# Minibinder variants against a Microviridae nonstructural protein

The target is a nonstructural protein from unclassified Microviridae, possibly a single domain of it.

Target sequence: MKLNLYSIFDRKMNIYLTPFPARGEVDACRQISASFGDASMKQTPVGTNPGDFDLIHVGYFDDEMGDITKVMPLVIGNIAVIVGNSSSSTVPS

Starting binder sequence: SYSEEEVRRVLDHLADRVRRAGASPEENPELADQFRANLGLVKRENLEELRDFAERNAGDPAARAVADFVSRQLAQ

Computed backbone of the complex, before any changes:
């Protein structure tokens, strides 16, 4: 099976964070939004300044062959926008 | 270099954003920011491939908007 690989790009540092697998864009966005419900997220650069970060589709991982395939990077969205689009019960103001 | 299918994937997503916004990136600052963020991750030679592919599909106004924006990015 080919799993989609996503990463988070730091606009300020110009680096990609450790990639993670997801079923697709919707699942990746849900994983991001869910992580913001964790209090420990507020102690991370992503949690502190989510507008500085973008969600990127970076490739595929074949879990049968172990192959990693790079794709042309596609920005899915800004992390602040992705988190803001969820109906947040913890909007600080 | 990327396959035609991979280039088409990026073109289709950007064109879809133009259609959903009902505006070109030149008219919508948030859409322009999304375009700049994406295109900034792509090497110049691959931006040229994207521009050329978008221009071949510029019968679609959304693809034309993408081609125009990529051309402006390359001119910088």
């Amino acid at each position: 099976m080919k799993l989609n690989l996503y990463s988070i790009f730091d606009r300020k540092m110009n680096i990609y964070l450790t990639p993670f697998p997801a079923r697709g864009e919707v699942d990746a966005c849900r994983q991001i939004s869910a992580s913001f419900g964790d209090a420990s997220m507020k102690q991370t650069p992503v949690g502190t300044n989510p507008g500085d970060f973008d969600l990127i589709h970076v490739g595929y991982f074949d879990d049968e062959m172990g192959d990693i395939t790079k794709v042309m990077p596609l920005v899915i969205g800004n992390i602040a926008v992705i988190v803001g689009n969820s109906s947040s019960s913890t909007v600080p103001s | 270099s990327y396959s035609e299918e991979e280039v088409r994937r990026v073109l289709d997503h950007l064109a879809d954003r133009v259609r959903r916004a009902g505006a070109s990136p030149e008219e919508n600052p948030e859409l322009a920011d999304q375009f700049r963020a994406n295109l900034g991750l792509v090497k110049r030679e691959n931006l040229e491939e994207l521009r050329d592919f978008a221009e071949r599909n510029a019968g679609d106004p959304a693809a034309r908007a993408v081609a125009d924006f990529v051309s402006r990015q390359l001119a910088q």

All structures here are predictions, and the binding verdicts drawn from them are likewise computed rather than measured.

## N to M at position 38

Changing N to M at position 38, in the binder's second helix, gave a variant predicted to bind far worse than the starting design. N38 had hydrogen-bonded to the backbone of target P73 and V75 while resting against L74 and V75. With methionine, the binder could not be placed reliably. The loss of an amide able to pair with the target backbone was a likely cause, and the starting design remained the running best.

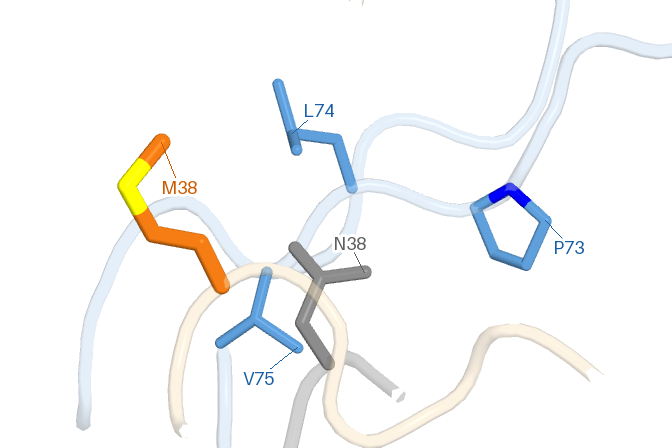
N to M at position 38 near target P73, L74 and V75, with the old side chain gray, the new one orange and target residues blue. Here and below, any dashes link polar atoms that lie close in one sampled model; only those that persist from model to model count as bonds in the text.

## R to Y at position 17

The variant with R to Y at position 17, in the first helix, was far inferior by the score and was dropped. R17 had formed a hydrogen bond with the backbone of target V75, whereas tyrosine reached that of I76. This shift alone did not explain so large a decline, though a rigid, neutral ring may have suited the strand less well than a flexible, charged chain.

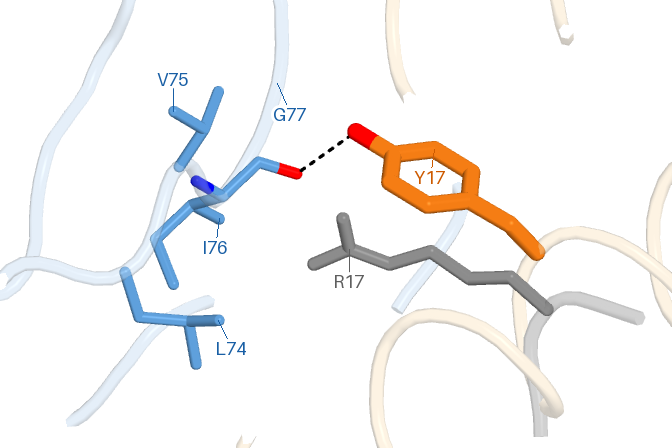
R to Y at position 17, with target L74, V75, I76 and G77.

## R to W at position 17

With R to W at position 17, predicted binding was worse, so arginine stayed. Tryptophan lay against target V75 without hydrogen-bonding to its backbone, and binder V10 gained contact with target L74. Both aromatic replacements had fallen short, suggesting that arginine's reach or charge mattered more here than added ring surface.

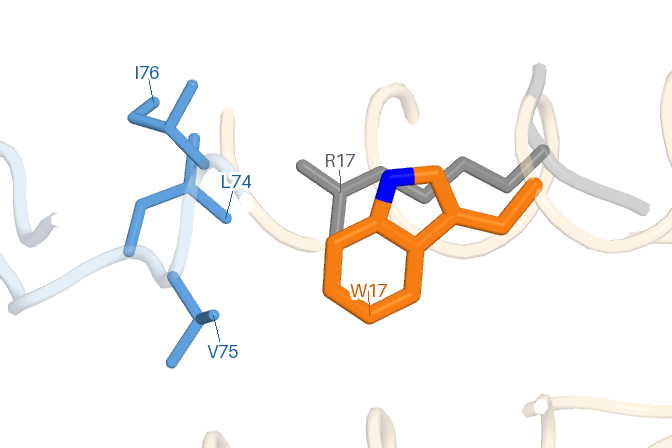
R to W at position 17 beside target L74, V75 and I76.

## R to K at position 9 and V to I at position 10

Two first-helix replacements, R to K at position 9 and V to I at position 10, were together predicted to bind far worse. R9 had hydrogen-bonded to target H57 and the M72 backbone and leaned on V71 and L74, while V10 had touched M72. The discarded variant had no dependable bound arrangement. Lysine keeps arginine's charge but lacks its broad hydrogen-bonding head, although this pairing could not assign blame.

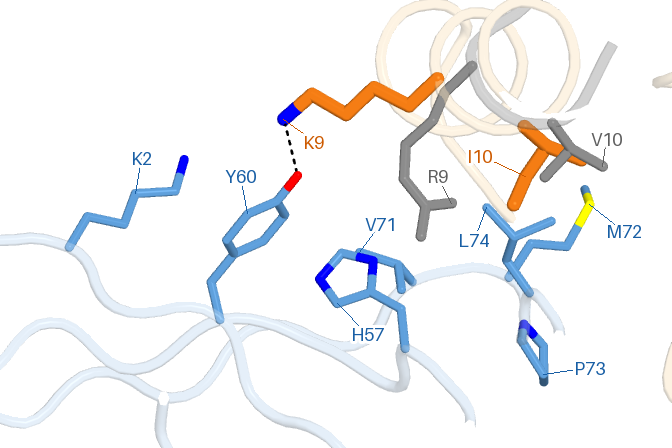
R to K at position 9 and V to I at position 10, with target residues including H57, V71, M72 and L74.

## V to I at position 10

On its own, V to I at position 10 was inferior by the score and was not kept. Isoleucine touched target L74 as well as M72. Elsewhere, binder E6 bonded to the M72 backbone and binder A37 and L41 met V75, but Y2 lost target V71 and L41 lost P73. The larger side chain seemed to shift the fit. This milder decline implied that lysine at position 9 had contributed to the preceding result.

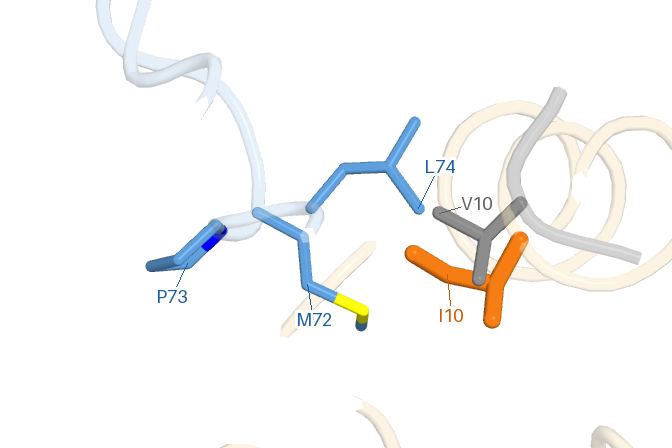
V to I at position 10 next to target M72, P73 and L74.

## V to Q at position 10

Replacing V with Q at position 10 also left the binder predicted to bind worse. Glutamine retained the contact with target M72, added L74, and hydrogen-bonded to the backbone of M72 and P73. These gains did not account for the outcome. Since both a polar and a nonpolar enlargement had lost ground, the site probably preferred the compact valine, which was retained.

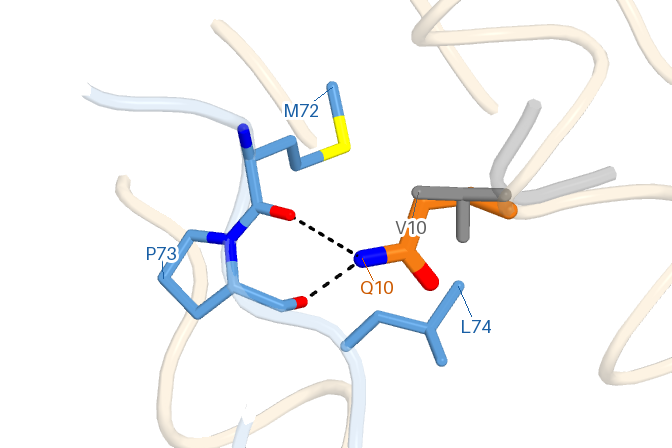
V to Q at position 10 next to target M72, P73 and L74.

## H to F at position 13

H to F at position 13, in the first helix, proved inferior by the score. Histidine had rested on target L74, and phenylalanine spread across L74, V75 and I76. Binder V10 also gained L74, while A37 and L41 gained V75. The extra hydrophobic contact offered no clear reason for the decline, and H13 stayed.

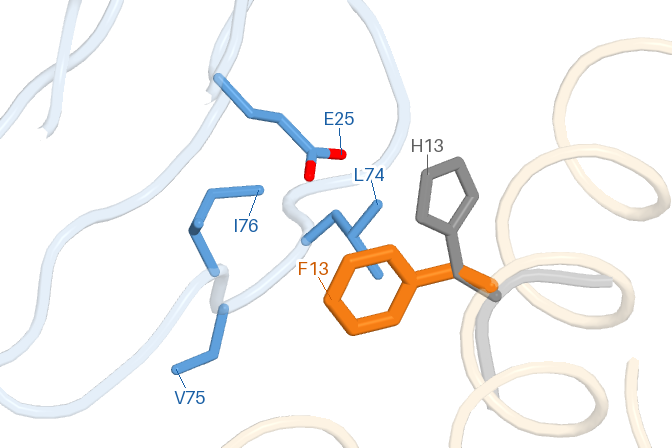
H to F at position 13, with target E25, L74, V75 and I76.

## R to L at position 9

The variant carrying R to L at position 9 was predicted to bind worse and was set aside. Leucine made no lasting contact with the target, giving up arginine's hydrogen bonds to H57 and the M72 backbone along with its packing against V71 and L74. It was presumably too short to bridge these residues, and it had no polar tip.

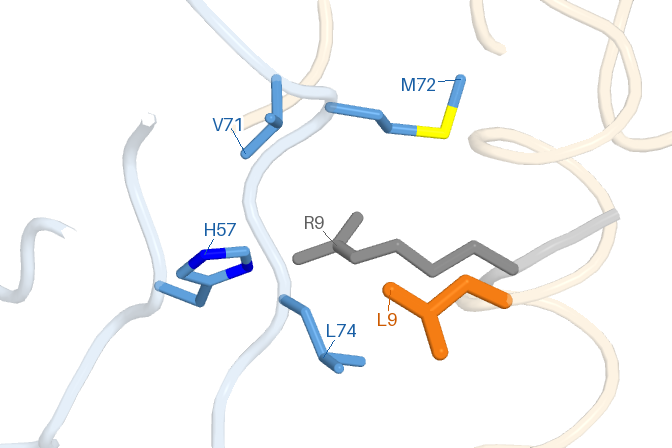
R to L at position 9 near target H57, V71, M72 and L74.

## R to F at position 9 and A to W at position 37

Combining R to F at position 9 with A to W at position 37, in the second helix, was inferior by the score. Phenylalanine lay against target H57 and L74 without arginine's hydrogen bonds. Where alanine had only grazed the target, tryptophan covered its F9, R11 and V75 and hydrogen-bonded to D54. Binder V10 gained target L74, but L41 lost I56. Neither replacement was kept, and tryptophan's own effect remained unknown.

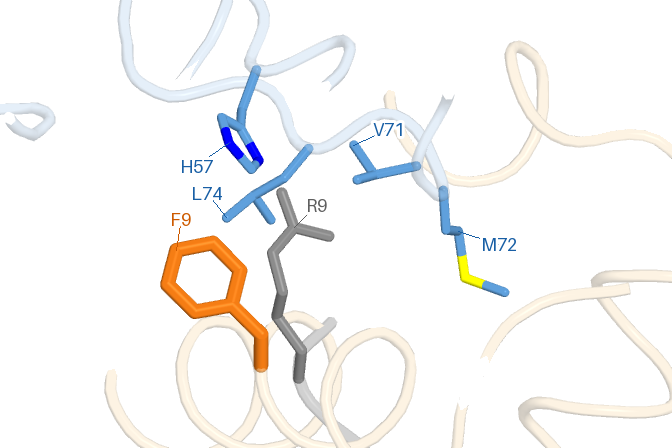
R to F at position 9, with target H57, V71, M72 and L74.

## Q to Y at position 34

Changing Q to Y at position 34, in the second helix, gave a variant predicted to bind better, and it became the running best. Glutamine had made no persistent target contact. Tyrosine both lay against target V75 and hydrogen-bonded to its backbone, and binder V42 gained contact with P73. A ring tipped with a hydroxyl plausibly suited a strand offering a nonpolar side chain beside available backbone groups.

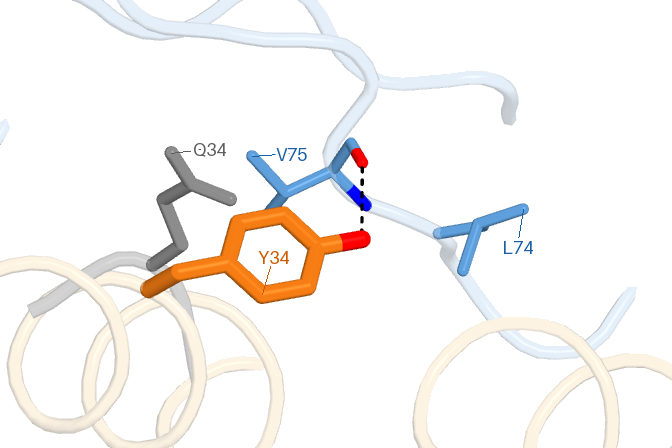
Q to Y at position 34 beside target L74 and V75.

## R to V at position 9 and N to L at position 38

R to V at position 9 together with N to L at position 38 was far inferior to the new running best by the score. The replacements removed R9's hydrogen bonds to target H57 and the M72 backbone, and N38's to the V75 backbone. The prediction settled on no trustworthy complex, and both were dropped. Either could have been responsible, since nonpolar residues had already fared poorly at each position.

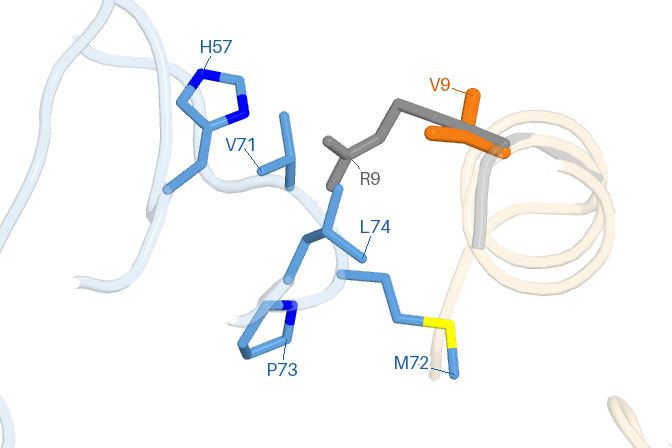
R to V at position 9, with the variant overlaid on the earlier design's pose near target H57, V71, M72, P73 and L74.

## E to D at position 6

With E to D at position 6, in the first helix, predicted binding was essentially unchanged. Glutamate had only brushed target K70, V71 and M72. Aspartate sat against V71 and M72 and bonded to the M72 backbone, while binder N38 regained a bond to the P73 backbone. These additions brought no evident benefit, so the running best kept E6.

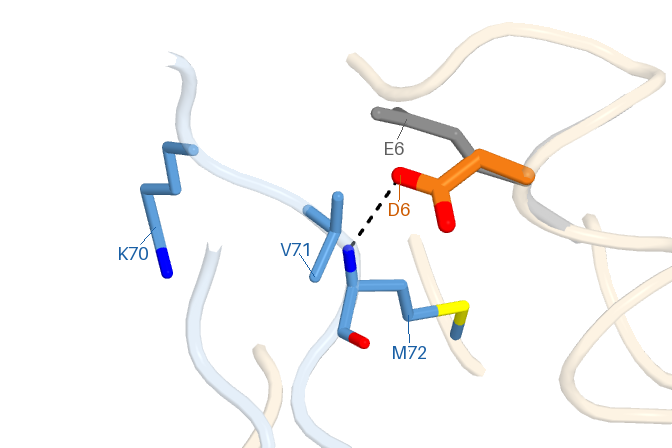
E to D at position 6 near target K70, V71 and M72.

## L to N at position 41

The replacement of L with N at position 41, in the second helix, was predicted to bind far worse and was rejected. Leucine had nestled against target F9, I56 and P73, and with asparagine the binder's placement became uncertain. A small polar amide probably covered this hydrophobic patch poorly and found no partners there to replace water.

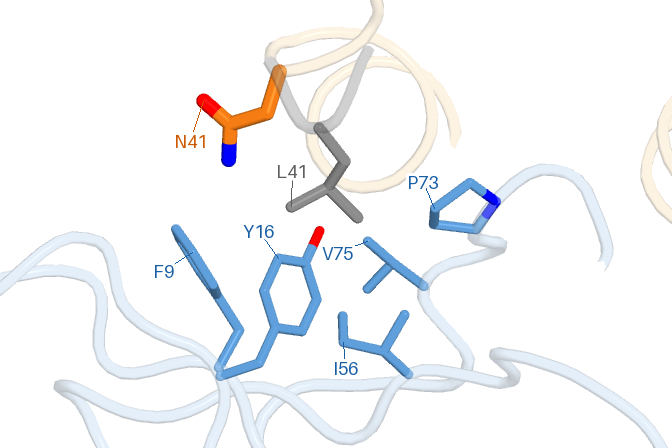
L to N at position 41 among target F9, Y16, I56, P73 and V75.

## L to F at position 41

L to F at position 41 was likewise far inferior by the score, so leucine stayed. Again no reliable complex emerged to show contacts with target F9, I56 and P73. Because phenylalanine is also hydrophobic, the patch appeared to select for size and shape too, favoring a branched aliphatic chain over a broad, flat ring.

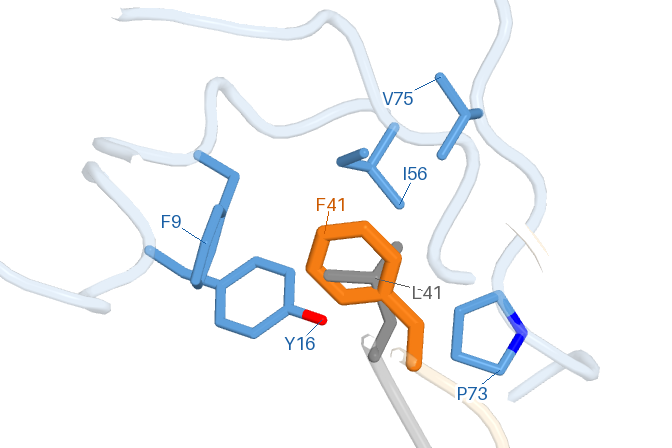
L to F at position 41 among target F9, Y16, I56, P73 and V75.

## Y to A at position 2

Changing Y to A at position 2, in the binder's N-terminal loop, led to far worse predicted binding. Tyrosine had hydrogen-bonded to target K70 and covered V71 and M72, whereas alanine merely skimmed M72. Binder E6 and N46 picked up contacts with M72, but D33 lost its salt bridge to target R11 and V42 lost P73. Losing such distant contacts suggested that Y2 helped orient the whole binder, and it was retained.

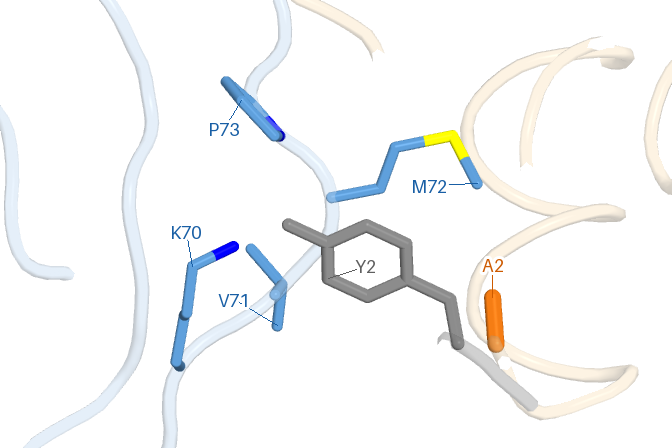
Y to A at position 2, with target K70, V71, M72 and P73.

## G to S at position 59 and A to Y at position 63

G to S at position 59, in a loop, and A to Y at position 63, in the fourth helix, were together superior by the score and entered the running best. Neither position engaged the target before or after. Binder N38 lost contact with target L74, and V42 with M72 and P73, so the contacts did not explain the gain. An effect on the binder's own fold was possible, but neither replacement could be credited individually.

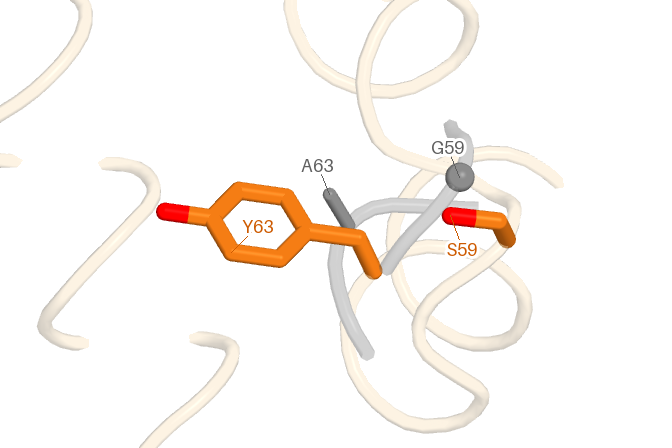
G to S at position 59 and A to Y at position 63, with no target residue near enough to be drawn.

## N to Q at position 38

The variant with N to Q at position 38 was predicted to bind better and became the running best. Asparagine had by then contacted only target V75, through packing and a backbone hydrogen bond. Glutamine bonded to the backbone of both P73 and V75 and rested against L74 and V75. Binder Y2, V7 and L41 also gained target P73, M72 and V75, respectively. Unlike methionine or leucine, glutamine preserved the amide, and its extra methylene probably improved the reach.

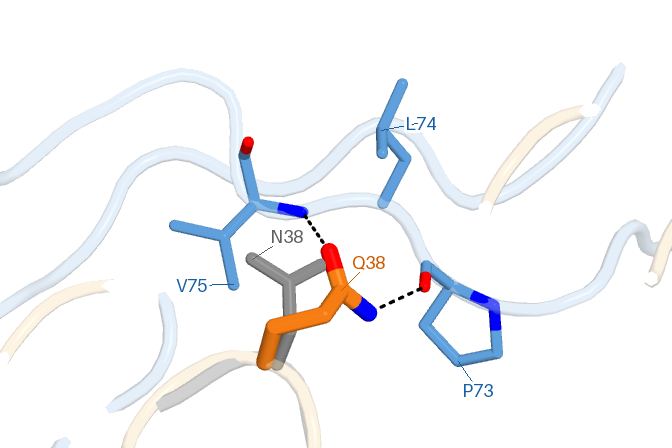
N to Q at position 38 beside target P73, L74 and V75.

## The resulting design and the target's preferences

The best design overall carried Q to Y at position 34, N to Q at position 38, G to S at position 59 and A to Y at position 63. It was predicted to bind far better than the starting design, with a confidently modelled interface.

Final binder sequence: SYSEEEVRRVLDHLADRVRRAGASPEENPELADYFRAQLGLVKRENLEELRDFAERNASDPAYRAVADFVSRQLAQ

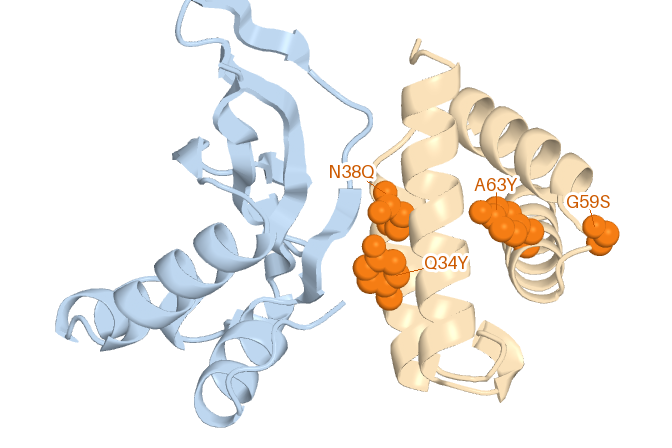
The whole final complex, with the target pale blue, the binder pale orange and side chains differing from the start as orange spheres.

The predictions favored a binder that followed the target from V71 to I76, covering its nonpolar side chains while hydrogen-bonding to its backbone. That called for an amide at binder position 38, preferably glutamine, and tyrosine at position 34, both engaging target V75. Arginine was preferred at position 9, bridging target H57 and M72, and at position 17, which reached the I76 backbone in the final model.

The favored packing came from leucine at binder position 41 against target F9, I56, P73 and V75, and tyrosine at position 2 across V71, M72 and P73. A compact V10 and H13 suited target M72 and L74, respectively. Binder D33 paired with target R11 but was never varied, and position 6 tolerated either acidic residue.

The predictions disfavored nonpolar replacements at positions 9 and 38, aromatic ones at 17, phenylalanine at 13, enlarging V10, trimming Y2, and a polar or aromatic residue at 41. Extra contacts alone were a poor guide: the modelled interface gains came from side chains that combined packing with backbone hydrogen bonds while leaving the existing anchors in place.